Q: The target is a DUF296 domain-containing protein from Caldisphaera sp.

Target sequence: MKHRIDKNFIIAKLDKDEDLMFQLENLAVLYNINAGIILTGIGMLKNFEVGYFNGSNYDSININERYELVSMHGSITKNEPRLHIHVGLASPKKELIGGHLIRATVDPLVELTILKIDGSFSRVYNPETNLKEFDPVI

Starting nanobody, numbered sequentially along the chain: QVQLQESGGGLVEAGGSLRLSCLGSGLTEDFPVMGWFRQAPGKEREFVASIDWIVGQTNYADSVKGRFTISRDNAKNTVYLQMSSLKPEDTAVYYCAGLDSRRGIVWGQGTQVTVSS

Backbone model:
């Protein structure tokens, strides 16, 4: 992975066979991101898992083939789950699928931009939704 | 293989100064960002400062702004942390870190800084 920061923008290029979620967590530690917005991500992914929240758990699919990453957005918080990311992925036939990103491997590359915000964001459990929900205040 | 080695820690009185050094073989294109972190006893490791190799942008924790300065010497493959106006609260093990595309974050061994009142 190559990366740099310019003002509050972290710009990264991930290489083939890198773990996308692992490298995003490493960027968050190195740049001290306790409040972040994933502005854009493009490239291609393989061996990825995307989910749909059914009220209790994620109902997910696993795809081993390489898909075009056409959209990636999310938030970064100080506490777990530190990353919350949704993706849109196009098959070789240009059929679009997507959802909550659980895991993915980069192939051949991903270009991404993260906005670092001062202060922190949190995840706070809500028993009504059964989710650790984004809280931009605490 | 990139390896990071910190030096320059020690005992210093409050209000004093120390300069930490981080020597890293292969600090070139594999570590475009280097940082300093610290861990006090019973505390989590916390961010202190970072420097971007390409743009030269620096970032500091609020607790050290105006007292600490991060810098680098490309010819010596070394990153420095100049610490001034030291407080007892700055007592910690200080770690150098860099981002490696294959290993994630590479940590040095750490160097102890002790600030006496």
């Amino acid at each position: 992975m190559k990366h740099r920061i310019d003002k509050n923008f972290i710009i990264a290029k991930l290489d083939k066979d890198e773990d996308l979620m692992f490298q995003l967590e490493n960027l968050a530690v190195l740049y001290n991101i306790n409040a972040g917005i994933i502005l854009t991500g493009i490239g291609m992914l393989k061996n990825f898992e995307v989910g749909y929240f059914n009220g209790s758990n994620y109902d997910s699919i696993n795809i081993n083939e390489r898909y075009e990453l056409v959209s990636m957005h999310g938030s970064i918080t100080k506490n777990e789950p530190r990353l919350h990311i949704h993706v849109g992925l196009a098959s070789p036939k240009k059929e679009l699928i997507g959802g909550h990103l659980i895991r993915a491997t980069v192939d051949p590359l991903v270009e991404l931009t993260i906005l670092k915000i001062d202060g922190s964001f949190s995840r706070v459990y809500n028993p009504e939704t059964n989710l650790k929900e984004f809280d931009p205040v605490i | 293989q990139v390896q990071l080695q910190e030096s320059g820690g020690g005992l210093v009185e409050a209000g004093g100064s120390l300069r930490l050094s981080c020597l890293g073989s292969g600090l070139t294109e594999d570590f475009p960002v280097m940082g300093w972190f610290r861990q006090a006893p019973g505390k989590e490791r916390e961010f202190v400062a970072s420097i971007d190799w390409i743009v030269g942008q620096t970032n500091y924790a609020d607790s050290v702004k105006g007292r600490f300065t991060i810098s680098r010497d490309n010819a010596k493959n070394t990153v420095y942390l100049q610490m001034s106006s030291l407080k007892p609260e700055d007592t910690a093990v200080y770690y150098c870190a860099g981002l490696d595309s294959r290993r994630g974050i590479v940590w040095g061994q750490g160097t102890q800084v002790t600030v006496s009142s």

A: Every structure and effect described here comes from a computer model's assessment of the interface, not from measurement.

Q: Does mutating the nanobody's isoleucine 54 to threonine, glutamine 57 to arginine and leucine 99 to tyrosine improve predicted binding?

A: No, it makes predicted binding worse, so the starting design remains the parent. There, Leu99 in CDR3 nestles against the target's Met1, His3, Asn26, Leu27 and Leu30. In CDR2, Gln57 hydrogen-bonds to the target's Lys7 backbone and Ile54 grazes its Arg4. The variant cannot be placed reliably, leaving its contacts unknown.

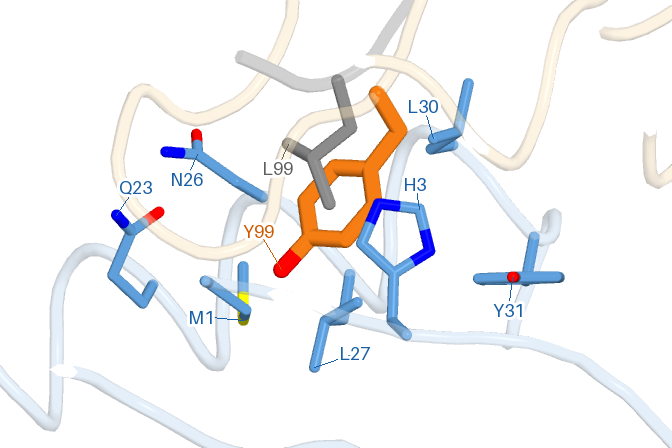
Leucine 99 to tyrosine, overlaid on the parent's pose near target Met1, His3 and Leu30, with the old side chain gray, the new one orange and target residues blue. Here and below, any dashes link polar atoms that lie close in one sampled model; a bond that most other predictions lack is treated as absent in the text.

Q: Estimate whether glutamine 57 to arginine with leucine 99 to phenylalanine improves, impairs or maintains binding.

A: It likely impairs binding, and the parent stays. Again no dependable pose emerges. An aromatic ring may fit leucine's site poorly, or arginine may be repelled by the target's Lys7; these variants cannot separate the two.

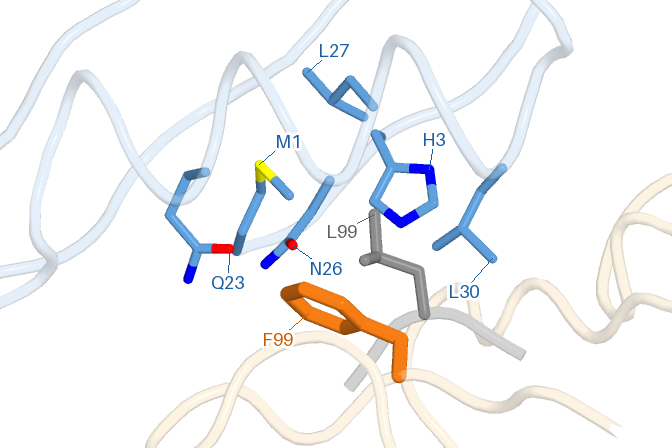
Leucine 99 to phenylalanine, with target Met1, His3, Leu27 and Leu30.

Q: Can proline 32 to asparagine, aspartate 52 to serine and aspartate 100 to glutamate be regarded as beneficial?

A: Yes, they are predicted to be highly beneficial, and this variant becomes the parent. In CDR1, Pro32 only rests against the target's His3, whereas asparagine also hydrogen-bonds to its backbone. Ser52 gives up aspartate's bond to the target's Ile5 backbone, and Glu100 loses a faint contact with its Gln23. The nanobody's Ser50 and Ile105 now engage the target's Leu30, while Leu99 slips off Leu27 and Leu30. No mutation can yet take the credit alone.

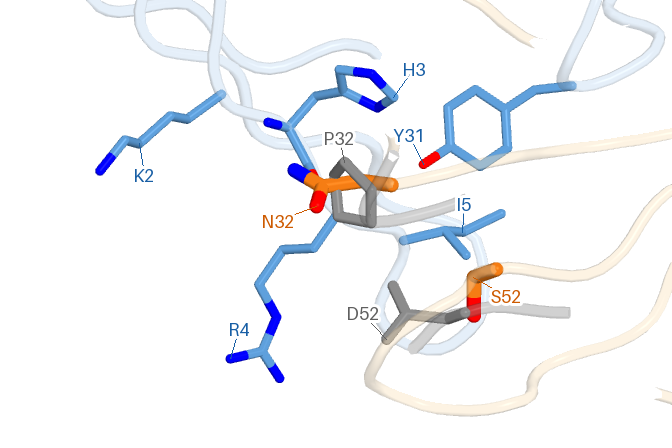
Proline 32 to asparagine and aspartate 52 to serine, with target His3, Arg4 and Ile5.

Q: In what direction, if any, would changing asparagine 32 back to proline move binding?

A: Sharply downward in the prediction, so asparagine stays. Proline still touches the target's His3 but cannot donate a hydrogen bond. The target's Leu30 also loses Ser50 and Ile105, though it regains Leu99. This isolates the nanobody's Asn32 as important to the parent.

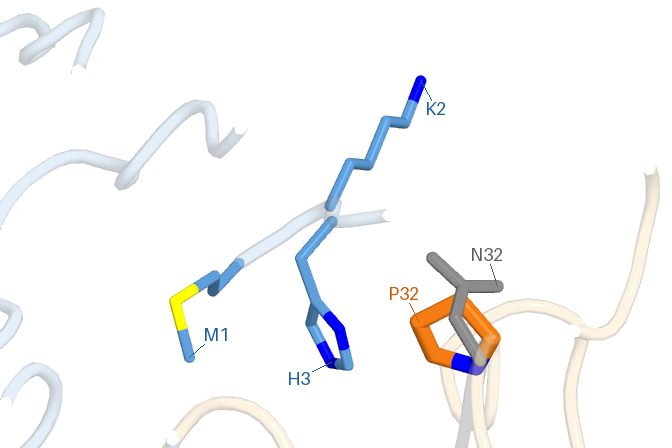
Asparagine 32 to proline, with target Met1, Lys2 and His3.

Q: Does asparagine 32 to aspartate improve predicted binding?

A: No, it makes predicted binding much worse and is dropped. Aspartate keeps the contact with the target's His3 but loses the backbone bond, and Leu99 replaces Ile105 against the target's Leu30. Aspartate has nearly asparagine's shape without its amide hydrogens, suggesting that this position needs a donor.

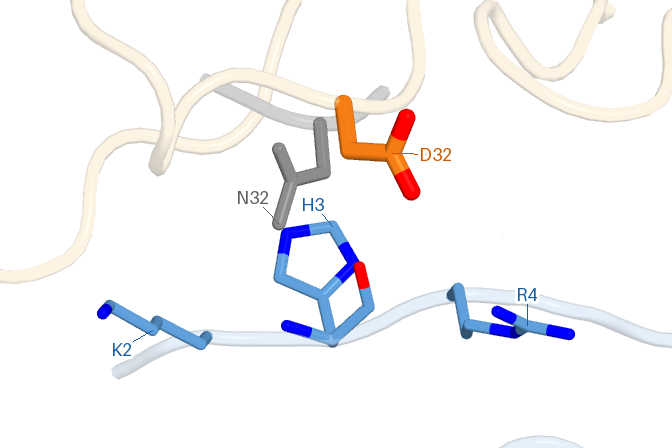
Asparagine 32 to aspartate, with target Lys2, His3 and Arg4.

Q: Estimate whether serine 101 to glycine improves, impairs or maintains binding.

A: It likely improves binding, giving a new parent. This CDR3 position loses serine's hydrogen bond to the target's Met1 backbone but keeps its own backbone bond to the target's Gln23, and Leu99 regains Leu27 and Leu30. Removing the side chain may let the loop settle closer.

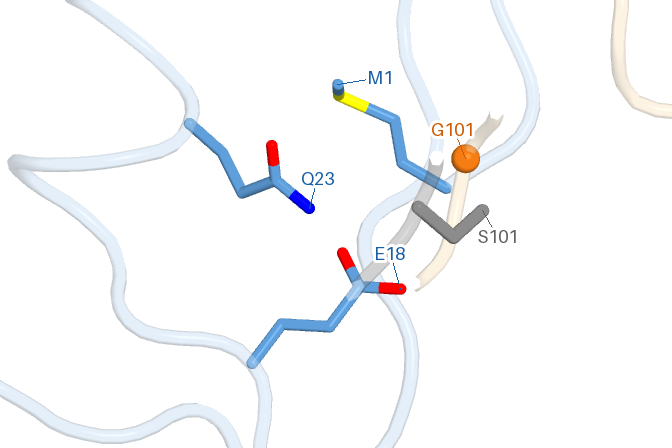
Serine 101 to glycine, with target Met1, Glu18 and Gln23.

Q: Can valine 55 to methionine, leucine 99 to tyrosine and isoleucine 105 to phenylalanine be regarded as beneficial?

A: No, they are predicted to be detrimental and are discarded. The nanobody docks differently. Leu99 leaves its usual site and Ile105 leaves the target's Asn26, Val29 and Leu30, with both new rings lying on its Met21 and Phe22. Met55 loses valine's light contact with the target's Arg4 and Ile5. The rings may be too bulky for the original arrangement.

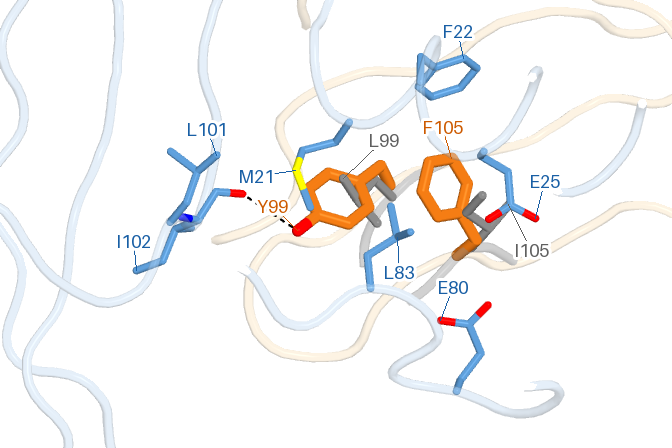
Leucine 99 to tyrosine and isoleucine 105 to phenylalanine, with the parent overlaid on the new pose near target Met21, Phe22 and Glu25.

Q: In what direction, if any, would glycine 101 to isoleucine move binding?

A: Steeply downward, as modelled, so glycine stays. The pose changes, and the backbone bond to the target's Gln23 gives way to contacts with its Ile102 and Arg103. Given that glycine also outperforms serine, there is probably little room here.

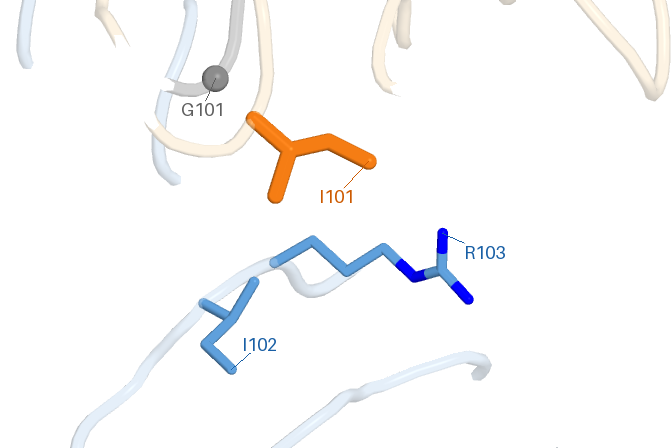
Glycine 101 to isoleucine, with the parent overlaid on the new pose near target Ile102 and Arg103.

Q: Does tryptophan 53 to leucine with valine 55 to threonine improve predicted binding?

A: Yes, and both CDR2 mutations are carried forward. Threonine is about valine's size but has a hydroxyl, turning a glancing contact into a hydrogen bond with the target's Ile5 backbone. Arg102 gains a bond to the target's Lys16 backbone, while Leu99 loses Leu30. Neither residue at 53 holds a lasting contact, so threonine is the plausible contributor, though it is not tested alone.

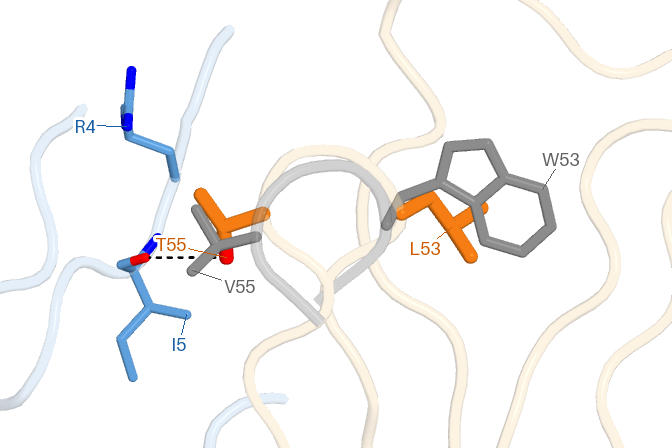
Valine 55 to threonine and tryptophan 53 to leucine, with target Arg4 and Ile5.

Q: Estimate whether asparagine 59 to phenylalanine improves, impairs or maintains binding.

A: It likely impairs binding and is not kept. Asn59 in CDR2 skims the target's Ile5, Tyr31 and Lys116. Phenylalanine instead lies against its Met1, Phe22, Asn26 and Leu30 in another pose, perhaps drawn to that greasy patch at the expense of the original fit.

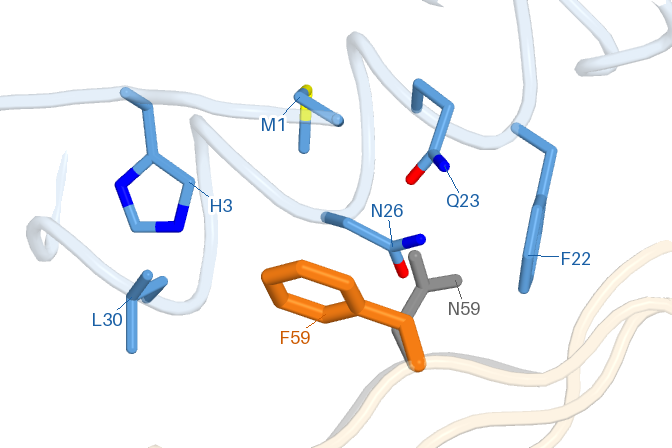
Asparagine 59 to phenylalanine, with the parent overlaid on the new pose near target Met1, Phe22, Asn26 and Leu30.

Q: Can aspartate 30 to glutamine, leucine 99 to threonine and arginine 102 to asparagine be regarded as beneficial?

A: No, they are predicted to be very detrimental, and the parent stands. No trustworthy pose results. Glutamine removes a negative charge near the target's Asp15, but threonine may underfill leucine's site, and asparagine may not match arginine's reach to the target's Lys16 and Glu18.

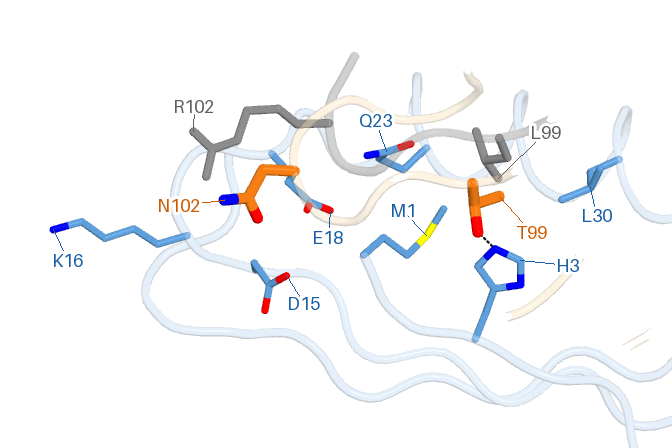
Leucine 99 to threonine and arginine 102 to asparagine, with target Met1, His3, Lys16 and Glu18.

Q: In what direction, if any, would serine 52 to glutamate with glycine 104 to arginine move binding?

A: Far downward in the prediction, so neither is kept. Ser52 just brushes the target's Ile5, and Gly104 its Phe22 and Asn26. Long, charged side chains might crowd these spots, but the variant's placement is too uncertain to tell.

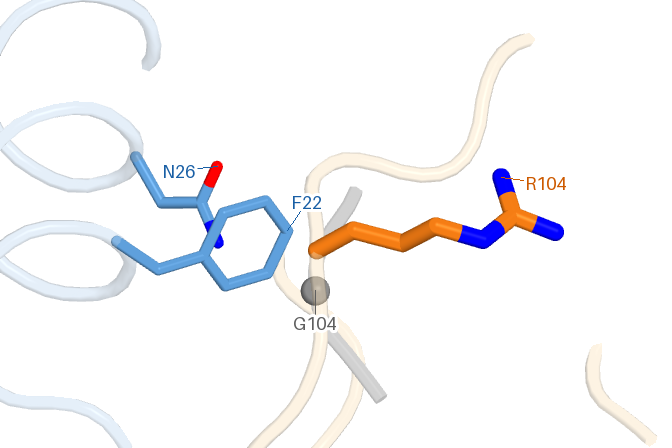
Glycine 104 to arginine, with target Phe22 and Asn26.

Q: Does mutating arginine 102 to glutamine, arginine 103 to lysine and isoleucine 105 to proline improve predicted binding?

A: No, it makes predicted binding much worse, with no convincing pose, and the parent stays. Arg103 hardly meets the target's Phe22, so the likelier costs are losing Arg102 beside its Glu18 and Ile105 along its Asn26, Val29 and Leu30. Proline could also distort CDR3.

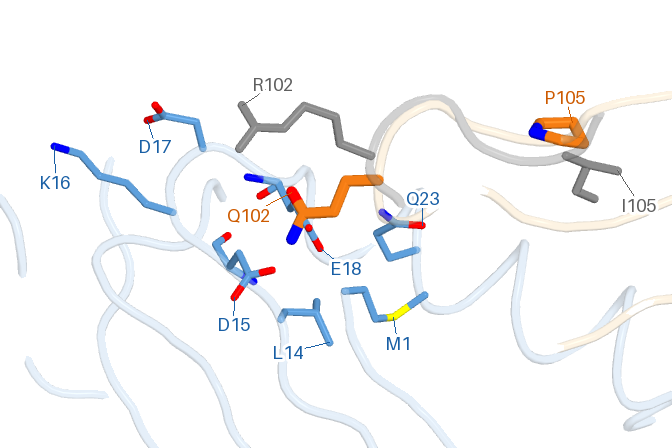
Arginine 102 to glutamine and isoleucine 105 to proline, overlaid on the parent's pose near target Lys16, Glu18 and Gln23.

Q: Estimate whether alanine 97 to valine with leucine 99 to isoleucine improves, impairs or maintains binding.

A: It likely impairs binding severely, and both are dropped. The complex has no reliable pose. Valine adds bulk where Ala97 grazes the target's Leu30, and isoleucine branches nearer the backbone than leucine, so it may sit poorly against the target's Met1 and His3. Either could be responsible.

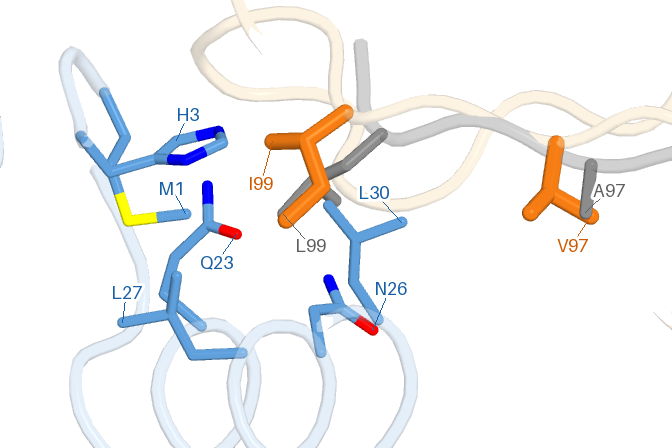
Leucine 99 to isoleucine and alanine 97 to valine, with target Met1, His3 and Leu30.

Q: Can asparagine 32 to proline, serine 52 to aspartate and glycine 101 to serine be regarded as beneficial?

A: No, restoring these starting residues is predicted to be strongly detrimental, and the parent holds. Ser101 recovers its bond to the target's Met1, and Asp52 lightly touches its Arg4. However, position 32 loses its bond to the target's His3, and Ser50 its bond to Leu30. This agrees with the single mutations at 32 and 101.

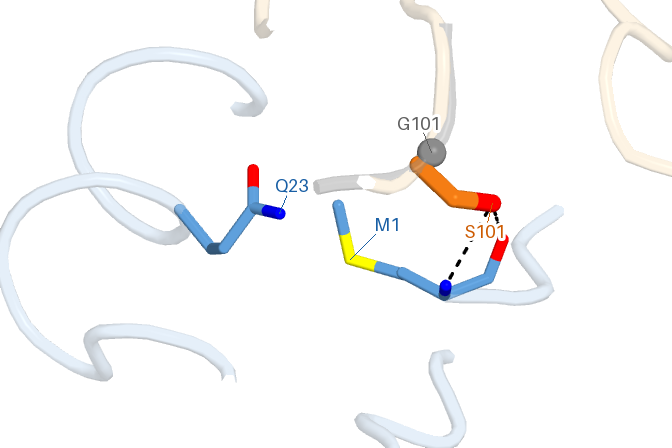
Glycine 101 to serine, with target Met1 and Gln23.

Q: In what direction, if any, would glutamate 29 to aspartate move binding?

A: No direction; predicted binding stays about level, and glutamate is retained. The charge is unchanged, and neither side chain at this CDR1 position contacts the target consistently.

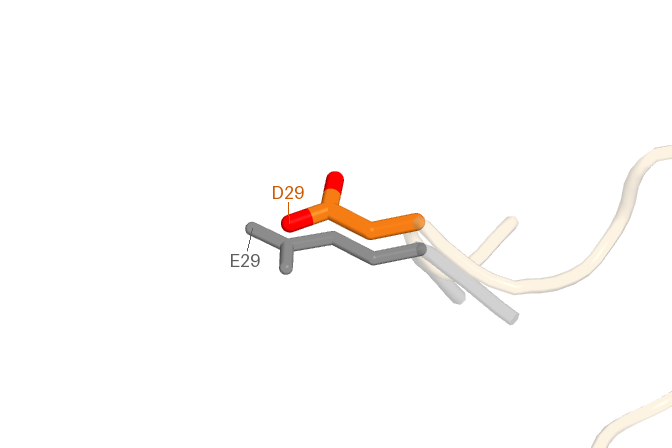
Glutamate 29 to aspartate, with no target residue near enough to draw.

Q: Does phenylalanine 31 to threonine improve predicted binding?

A: Yes, and this variant becomes the parent. Neither residue keeps contact with the target, but the nanobody's Asp30 gains a salt bridge to the target's Lys2, Asn32 settles against His3, and Ile54 against Arg4. The effect appears indirect, perhaps because removing the ring repositions CDR1.

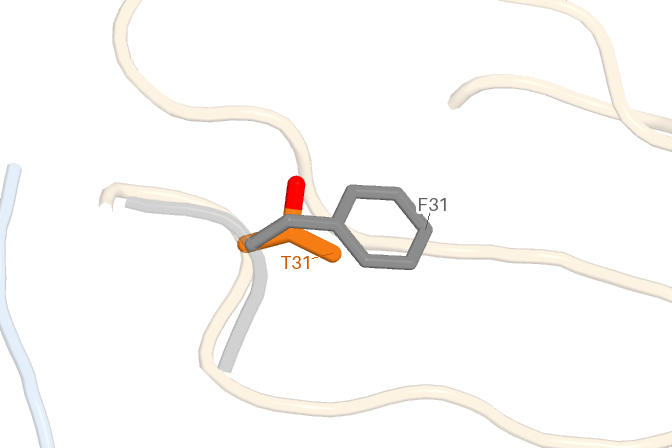
Phenylalanine 31 to threonine, with no target residue near enough to draw.

Q: Estimate whether aspartate 30 to serine with arginine 102 to phenylalanine improves, impairs or maintains binding.

A: It likely impairs binding and is set aside. Ser30 hydrogen-bonds to the target's Met1 and His3 and removes the like charge near Asp15, but forfeits the Lys2 salt bridge. Phe102 lies against the target's acidic Asp17 and Glu18, where arginine probably suits better. Ile54 and Thr55 also pull away from the target's Arg4.

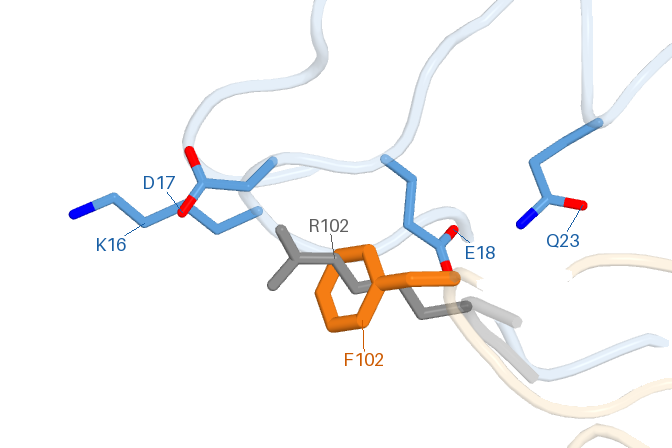
Arginine 102 to phenylalanine, with target Lys16, Asp17 and Glu18.

Q: Which design comes out best overall?

A: The variant that introduces Thr31, which also carries Asn32, Ser52, Leu53, Thr55, Glu100 and Gly101. It is predicted to bind far better than the starting design, with a confidently modelled interface.

Its sequence is: QVQLQESGGGLVEAGGSLRLSCLGSGLTEDTNVMGWFRQAPGKEREFVASISLITGQTNYADSVKGRFTISRDNAKNTVYLQMSSLKPEDTAVYYCAGLEGRRGIVWGQGTQVTVSS

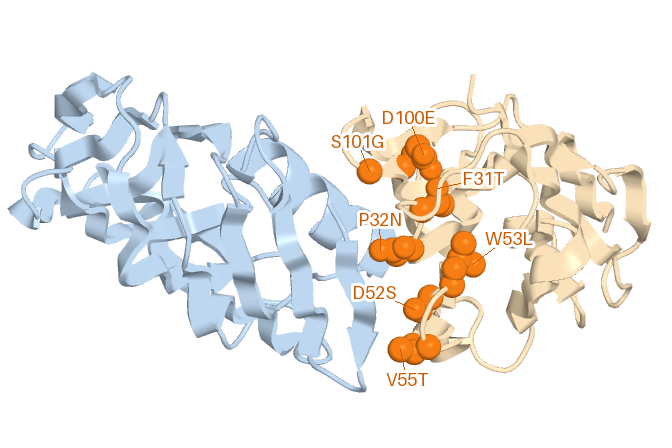
The final complex, with the target pale blue, the nanobody pale orange and side chains that differ from the start as orange spheres.

Q: What does this target want from a binder?

A: Along the target's N-terminal strand, the predictions favor compact polar side chains that hydrogen-bond to the backbone. The nanobody's Asn32 at His3 is the best-supported case, with Thr55 at Ile5 and Gln57 at Lys7 continuing the pattern. Acidic Glu29 and Asp30 complement the target's Lys2, and threonine is preferred to phenylalanine at 31.

Against the target's helix, they favor aliphatic side chains: Leu99 beside Asn26 and Leu27, and Ile105 along Val29 and Leu30. Framework Phe37 adds packing, Ser50 bonds to the target's Leu30 backbone, and Arg102 sits by its Glu18. Position 101 does best as glycine.

The predictions argue against proline or aspartate at 32, bulk at 101 and phenylalanine at 59. Every variant replacing Leu99, Arg102 or Ile105 also fares worse, though always alongside other mutations, so the case for keeping each is less direct.